# Nanobody swaps against a CPXCG motif protein

The target is a CPXCG motif-containing cysteine-rich protein from the Alteromonas/Salinimonas group, or possibly one domain of it. The site spans several strands and their adjoining loops.

Target sequence: MNANEQHEYMCPHCNHINEIEHDCIRNMYKEQYTKCSECGANLEIVPADGIGDQINLVVSVAAPDNAIS

Starting nanobody: QVQLVESGGGSVQAGGSLRLSCAASGQTLSNYVAGWFRQAPGKEREGVAALHPFLGKTYYADSVKGRFTVSLDNAKNTVYLQMNSLKPEDTALYYCAATDIRTGSDLHEALIDYWGQGTQVTVSA

Predicted structure:
């Protein structure tokens, strides 16, 4: 049985479609970080409520490691 | 900037149909998750339908599944909501909404980049 618990999102840098497993989504409305599997960009993902009780993955390019400087 | 202008609202008896249109200007809707929210008097605004044109996914509230269809006409830069089998509880002010396709996979009210001004739909028993 292959129950699909993955959620898709688009990399805002290279437009590659990435996936995250449902079990890796920790907290609704709290940012978590990953890398685009194609271009390696650091991504911020915020899971939010979507229409029809779907998870809406809000995605942006994360600041570089030392963004303050 | 994107400007969204809704049309097609009106009054209809229960069981009837209406098609809402949301014409966009400024940028092409093929770069946006676009869809519809509605707010009935005394209720919170709720999501109705959305279409992500790049992922190829559509989303519907449970209360409208099978009755409403969201679609996009790229040539007219217009997103539609076809509403069939209308019920009095569908009475609401319907808003067009859009978010950049790279920002989110669906729509969330707090994250909408552009809102229309709303079009009234009234369904009488």
């Amino acid at each position: 049985m292959n129950a699909n618990e993955q959620h898709e999102y688009m990399c805002p840098h290279c437009n590659h479609i990435n996936e995250i497993e449902h079990d890796c989504i920790r907290n609704m409305y709290k940012e978590q970080y990953t890398k685009c599997s194609e271009c390696g960009a650091n991504l911020e993902i915020v899971p939010a409520d979507g229409i029809g009780d779907q998870i809406n993955l809000v995605v942006s390019v994360a600041a570089p490691d030392n963004a303050i400087s | 900037q994107v400007q969204l202008v809704e049309s097609g609202g009106g009054s209809v008896q229960a069981g009837g149909s209406l098609r809402l249109s949301c014409a966009a200007s400024g940028q092409t809707l093929s770069n946006y998750v676009a869809g519809w929210f509605r707010q009935a008097p005394g209720k919170e605004r709720e999501g109705v339908a959305a279409l992500h044109p790049f992922l190829g996914k559509t989303y519907y509230a449970d209360s409208v599944k099978g009755r409403f269809t969201v679609s996009l006409d790229n040539a007219k830069n217009t997103v539609y909501l076809q509403m069939n089998s209308l019920k009095p509880e569908d009475t609401a002010l319907y808003y067009c909404a859009a978010t950049d396709i790279r920002t989110g996979s669906d729509l969330h009210e707090a994250l909408i980049d552009y809102w229309g001004q709303g079009t009234q739909v009234t369904v009488s028993a």

Structures and outcomes here all come from prediction, and none is a laboratory measurement. Numbering is sequential along each chain, not by an antibody scheme. Each round makes swaps in the incumbent, the best design so far, and is judged against it.

## CDR2 and CDR3

Round 1 swaps S to T at position 105 and H to N at position 108, both in CDR3. The starting design has no reliable pose, so neither old residue has known contacts. Predicted affinity is about the same. The variant cannot be placed either, and is set aside.

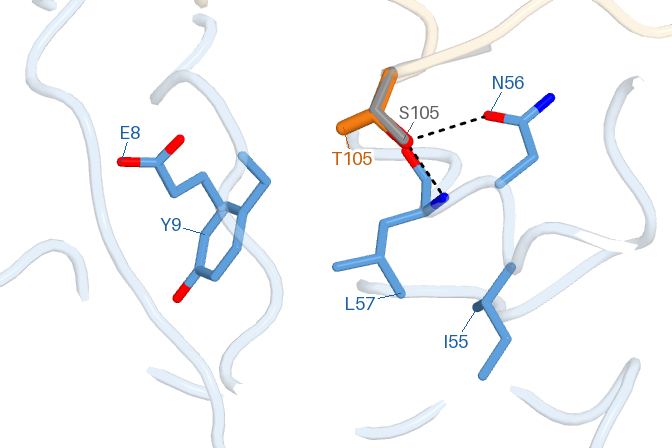
S to T at position 105 near target Y9, N56 and L57, with the old side chain gray, the new one orange and target residues blue. In every panel, a dashed line is a polar contact in that particular model; the text counts only contacts that most of the models share.

Round 2 swaps K to Y at position 57 in CDR2 and R to F at position 102 in CDR3, again without known contacts. The variant is a poorer predicted binder. Its pose stays uncertain, leaving no structural explanation.

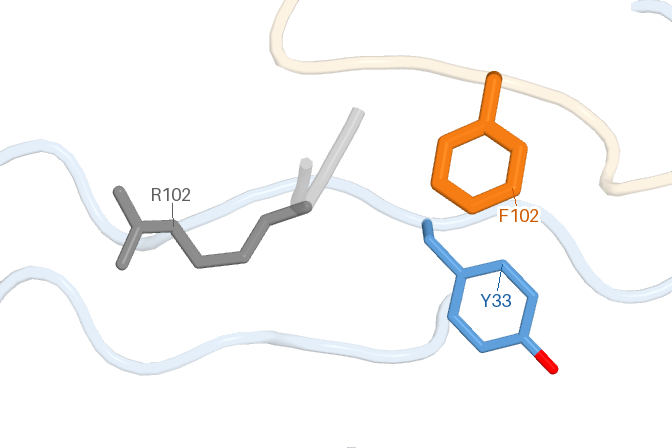
R to F at position 102 near target Y33, with the old binder laid onto the new pose.

Round 3 swaps F to I at position 54 in CDR2 and G to A at position 104 in CDR3, neither yet placed on the target. The variant scores above the start and becomes the incumbent. A credible pose emerges, with I54 against target M10 and A104 grazing target N56, L57 and V58. Isoleucine may fit the methionine better, or alanine may stiffen the loop.

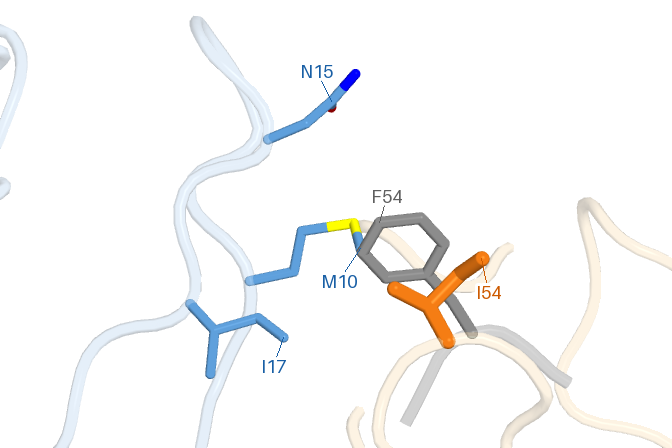
F to I at position 54 beside target M10, N15 and I17.

## CDR3 along the target's strand and loop

Round 4 swaps D to N at position 106. The aspartate touches target G50, I51 and N56, hydrogen bonding to the I51 backbone and, through its own backbone, to N56. The variant is expected to be a stronger binder and is kept. N106 adds a hydrogen bond to the target Q54 backbone, and binder L107 gains a backbone bond with target I51. Unlike a carboxylate, an amide can donate hydrogen bonds, which probably suits this loop's backbone.

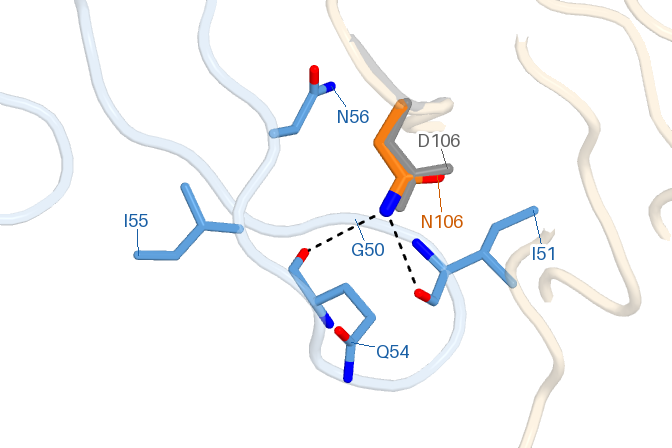
D to N at position 106 among target G50, I51, Q54 and N56.

Round 5 swaps S to W at position 105 and N to Q at position 106. The serine hydrogen bonds to target N56 and L57, while the asparagine holds the loop. Predicted affinity is essentially unchanged, so the incumbent stays. W105 reaches target E8, Y9 and I17 but loses the hydroxyl bond to the L57 backbone, and Q106 bonds to target I55 instead of Q54. Gains and losses may cancel.

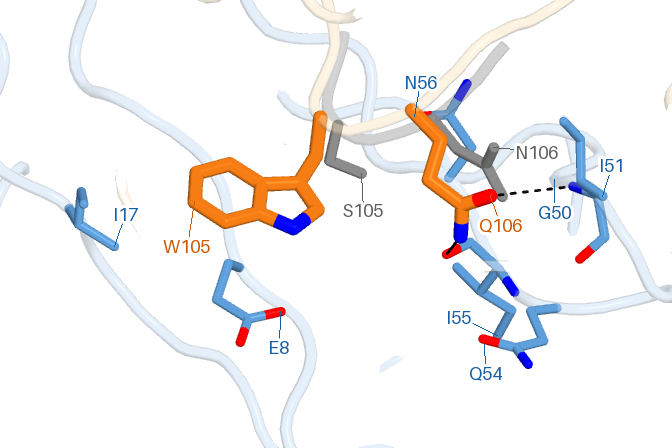
S to W at position 105 and N to Q at position 106 near target E8, I17, I51 and N56.

Round 6 swaps R to L at position 102, which lies against target M10 and P12, and S to T at position 105, bonded to target N56 and L57. The result is a better predicted binder, and both swaps carry forward, although binder K57 loses a salt bridge to target E8. Leucine keeps the arginine's two nonpolar partners. Threonine retains the serine's bonds and adds contact with target Y9, plausibly through its methyl group. Either could account for the gain.

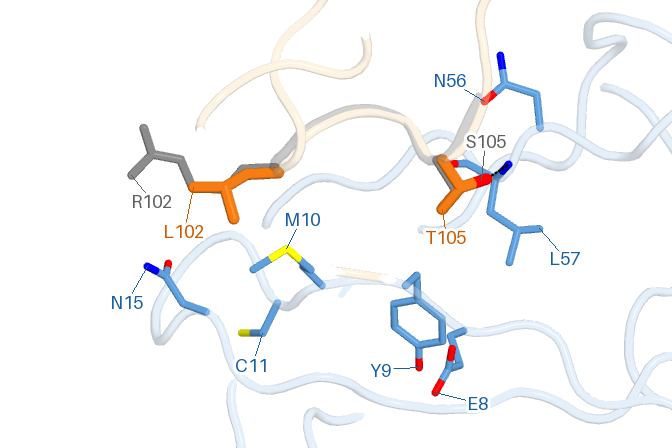
R to L at position 102 and S to T at position 105 near target Y9, M10 and L57.

## Contacts around target M10 and I51

Round 7 swaps Y to Q at position 59 in CDR2, which touches target I51 and Q54, and I to V at position 101 in CDR3, which touches target M10. The variant scores below the incumbent. Both residues keep their partners, though binder H52 loses target M10. Glutamine may cover I51 less well than a ring, but the contacts do not settle this.

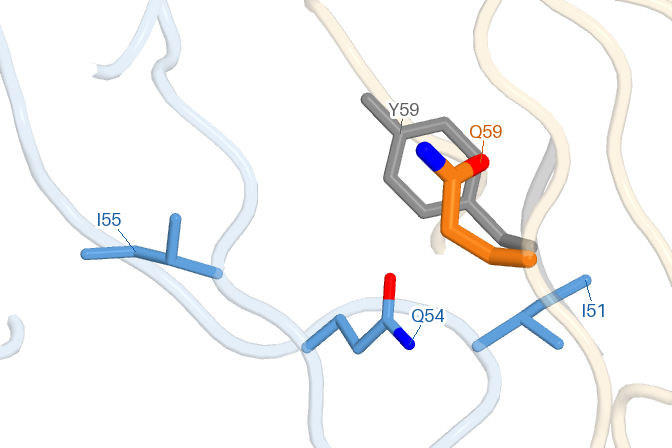
Y to Q at position 59 beside target I51 and Q54.

Round 8 swaps L to V at position 55 in CDR2, resting on target E8 and I17, and N to S at position 106, bonded to the target loop. Predicted affinity is far lower. V55 no longer reaches I17, S106 retains only target N56, and binder L107 loses its backbone bond to target I51. Both side chains appear too short.

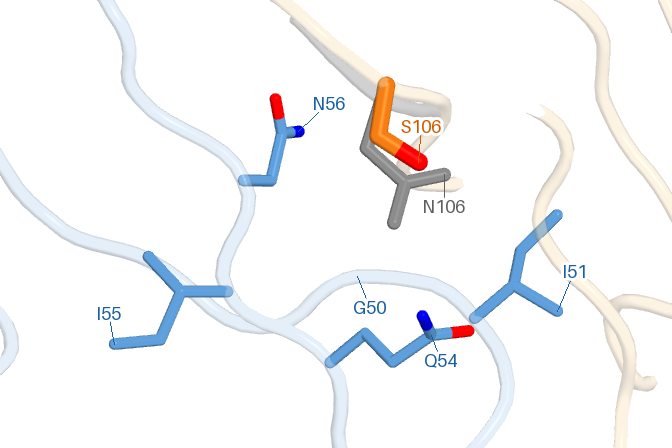
N to S at position 106 beside target G50, I51, Q54 and N56.

Round 9 makes two CDR2 swaps: A to W at position 50, which just brushes target I51, and L to N at position 55, against target E8 and I17. The variant is a much poorer predicted binder, with no dependable pose. Tryptophan may crowd the interface, or asparagine may be too polar for I17.

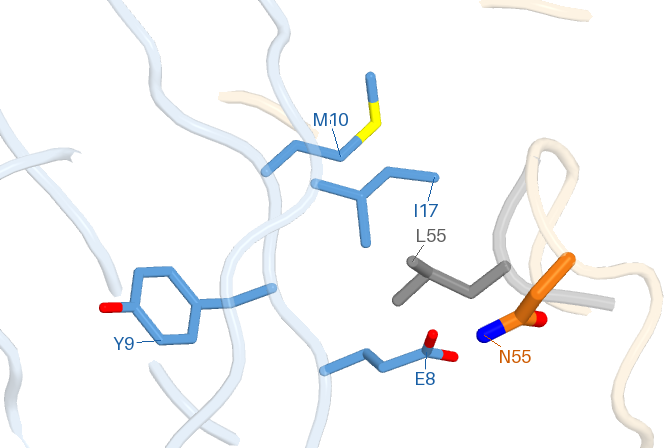
L to N at position 55 near target E8 and I17, with the variant laid onto the earlier pose.

Round 10 swaps I to A at position 101, against target M10, and H to N at position 108, against target D49. Predicted affinity is higher, and this becomes the incumbent. A101 hardly reaches M10, which binder L55 now contacts. N108 hydrogen bonds to target Y29 and the D49 backbone. These bonds are a likely contributor, and the same swap may have shown no benefit in round 1 because no pose had formed.

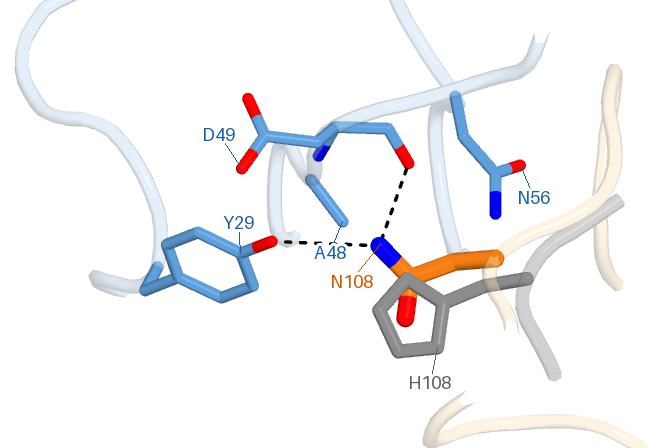
H to N at position 108 beside target Y29 and D49.

Round 11 swaps N to Y at position 106, where the asparagine bonds to target I51, Q54 and N56. The variant scores far below the incumbent and cannot be placed reliably. The large ring probably neither fits the loop nor replaces the amide's bonds.

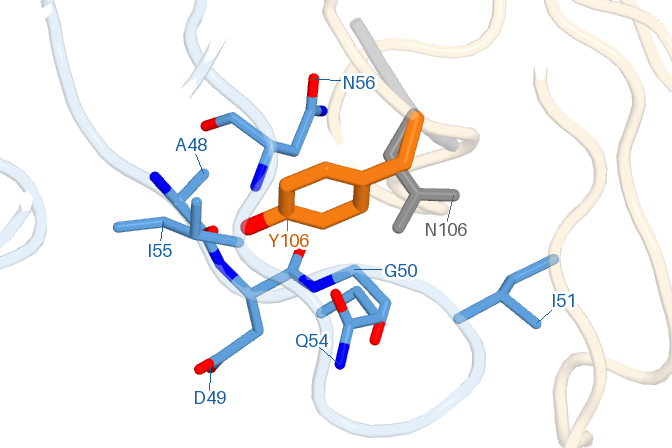
N to Y at position 106 near target G50, I51 and N56, with the variant laid onto the earlier pose.

## CDR3 and the surface from target Y29 to V59

Round 12 swaps T to V at position 99, which has no consistent target contact, and L to Y at position 111, which skims target A48, N56 and V58. The variant is expected to be a stronger binder, and both swaps are kept. V99 still has no steady partner, whereas Y111 settles against target Y29, A48 and V58. The ring likely fills a hydrophobic patch that leucine only approached.

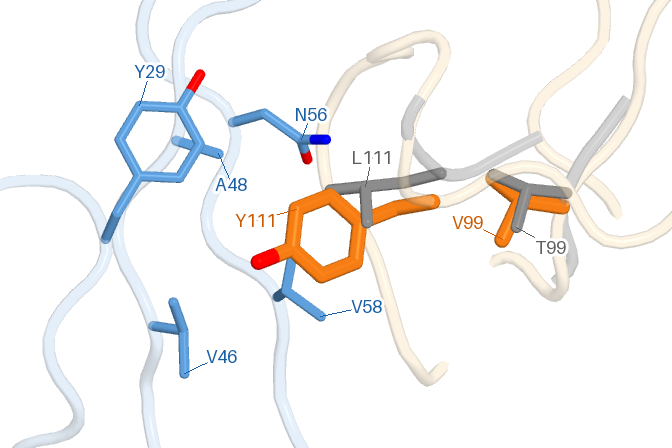
T to V at position 99 and L to Y at position 111, with target Y29, A48 and V58.

Round 13 swaps A to I at position 104, lightly touching target N56 and L57, and Y to N at position 111, against target Y29, A48 and V58. Predicted affinity is much lower. I104 gains V58, but N111 makes only glancing contacts, and binder N108 loses its bond to Y29. Removing the ring is the likelier cause, though isoleucine may also crowd the strand.

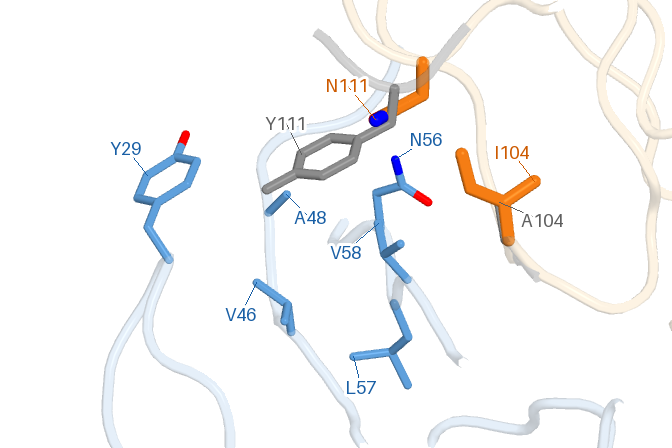
A to I at position 104 and Y to N at position 111 near target Y29, N56 and V58.

Round 14 swaps T to E at position 103, whose backbone pairs with target V59, and Y to V at position 111, on the same patch as before. This is a poorer predicted binder. E103 preserves the pairing, but V111 falls short of target Y29 and A48, and the bond from N108 to Y29 again disappears. This suggests that position 111 needs size as well as hydrophobicity, although added charge on an acidic target could also hurt.

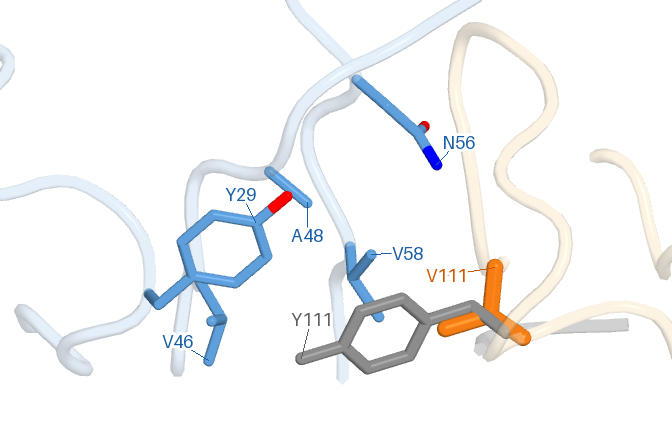
Y to V at position 111 beside target Y29, A48 and V58.

Round 15 swaps A to N at position 104, grazing target N56 and L57, and N to D at position 106, bonded to the target loop. The variant scores level with the incumbent and is not adopted. N104 gains a hydrogen bond to N56, while the bonds gained in round 4 are lost. One effect may offset the other.

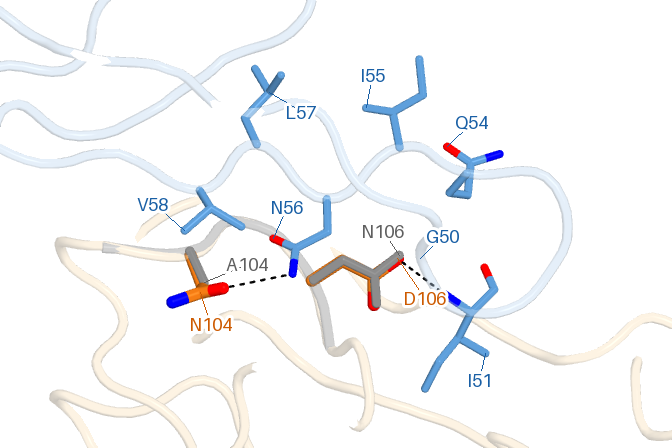
A to N at position 104 and N to D at position 106 near target I51, Q54 and N56.

Round 16 swaps L to K at position 107 and N to M at position 108. The leucine lies against target I51 and pairs with its backbone, and the asparagine bonds to target Y29 and D49. The variant is expected to be a far weaker binder, and its pose is uncertain. Lysine may be a poor partner for I51, and methionine cannot replace the amide's bonds.

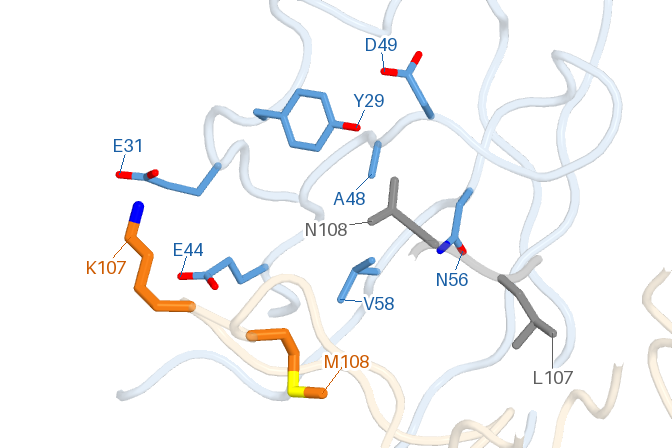
L to K at position 107 and N to M at position 108 near target Y29 and D49, with the variant laid onto the earlier pose.

Round 17 swaps L to K at position 102, against target M10, P12 and N15, and T to F at position 103, paired with target V59. Predicted affinity barely moves, and the incumbent stays. K102 retains only P12, while F103 keeps the pairing and also reaches P12, perhaps compensating.

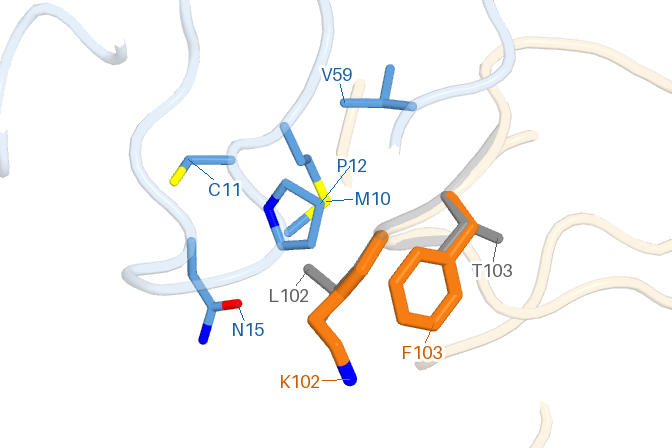
L to K at position 102 and T to F at position 103 near target M10, P12 and V59.

## The whole interface

The best design comes from round 12. It has a confidently modelled interface and far higher predicted affinity than the start, and its new residues are I54, V99, A101, L102, A104, T105, N106, N108 and Y111.

Final sequence: QVQLVESGGGSVQAGGSLRLSCAASGQTLSNYVAGWFRQAPGKEREGVAALHPILGKTYYADSVKGRFTVSLDNAKNTVYLQMNSLKPEDTALYYCAAVDALTATNLNEAYIDYWGQGTQVTVSA

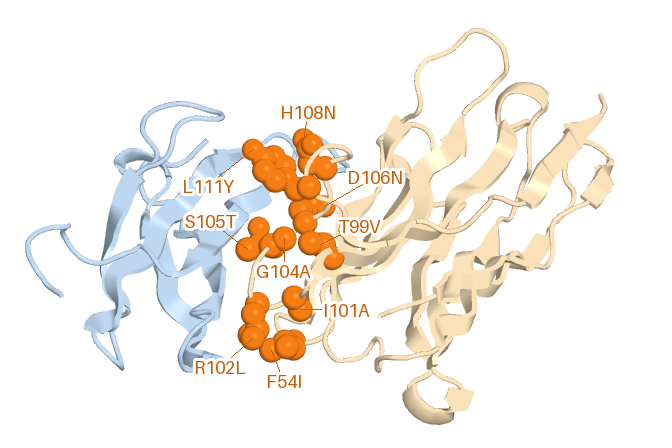
The final complex, with the target pale blue, the binder pale orange and side chains that differ from the start as orange spheres.

The predictions favor a CDR3 whose backbone pairs with target V59, L57 and I51 through binder positions 103, 105 and 107. Along it, they favor threonine at 105, amides at 106 and 108 for the target loop and Y29, and an aromatic ring at 111 over target Y29, A48 and V58. Largely nonpolar side chains complete the interface: binder I54 and L102 on target M10, L55 on target I17, and Y59 and L107 on target I51.

Binder positions 102, 103 and 105 appear fairly tolerant. The clearest thing to avoid is a bulky ring at 106. Paired swaps also argue, less directly, against serine at 106, smaller residues at 55 or 111, glutamine at 59, tryptophan at 50, and replacing L107 and N108 together.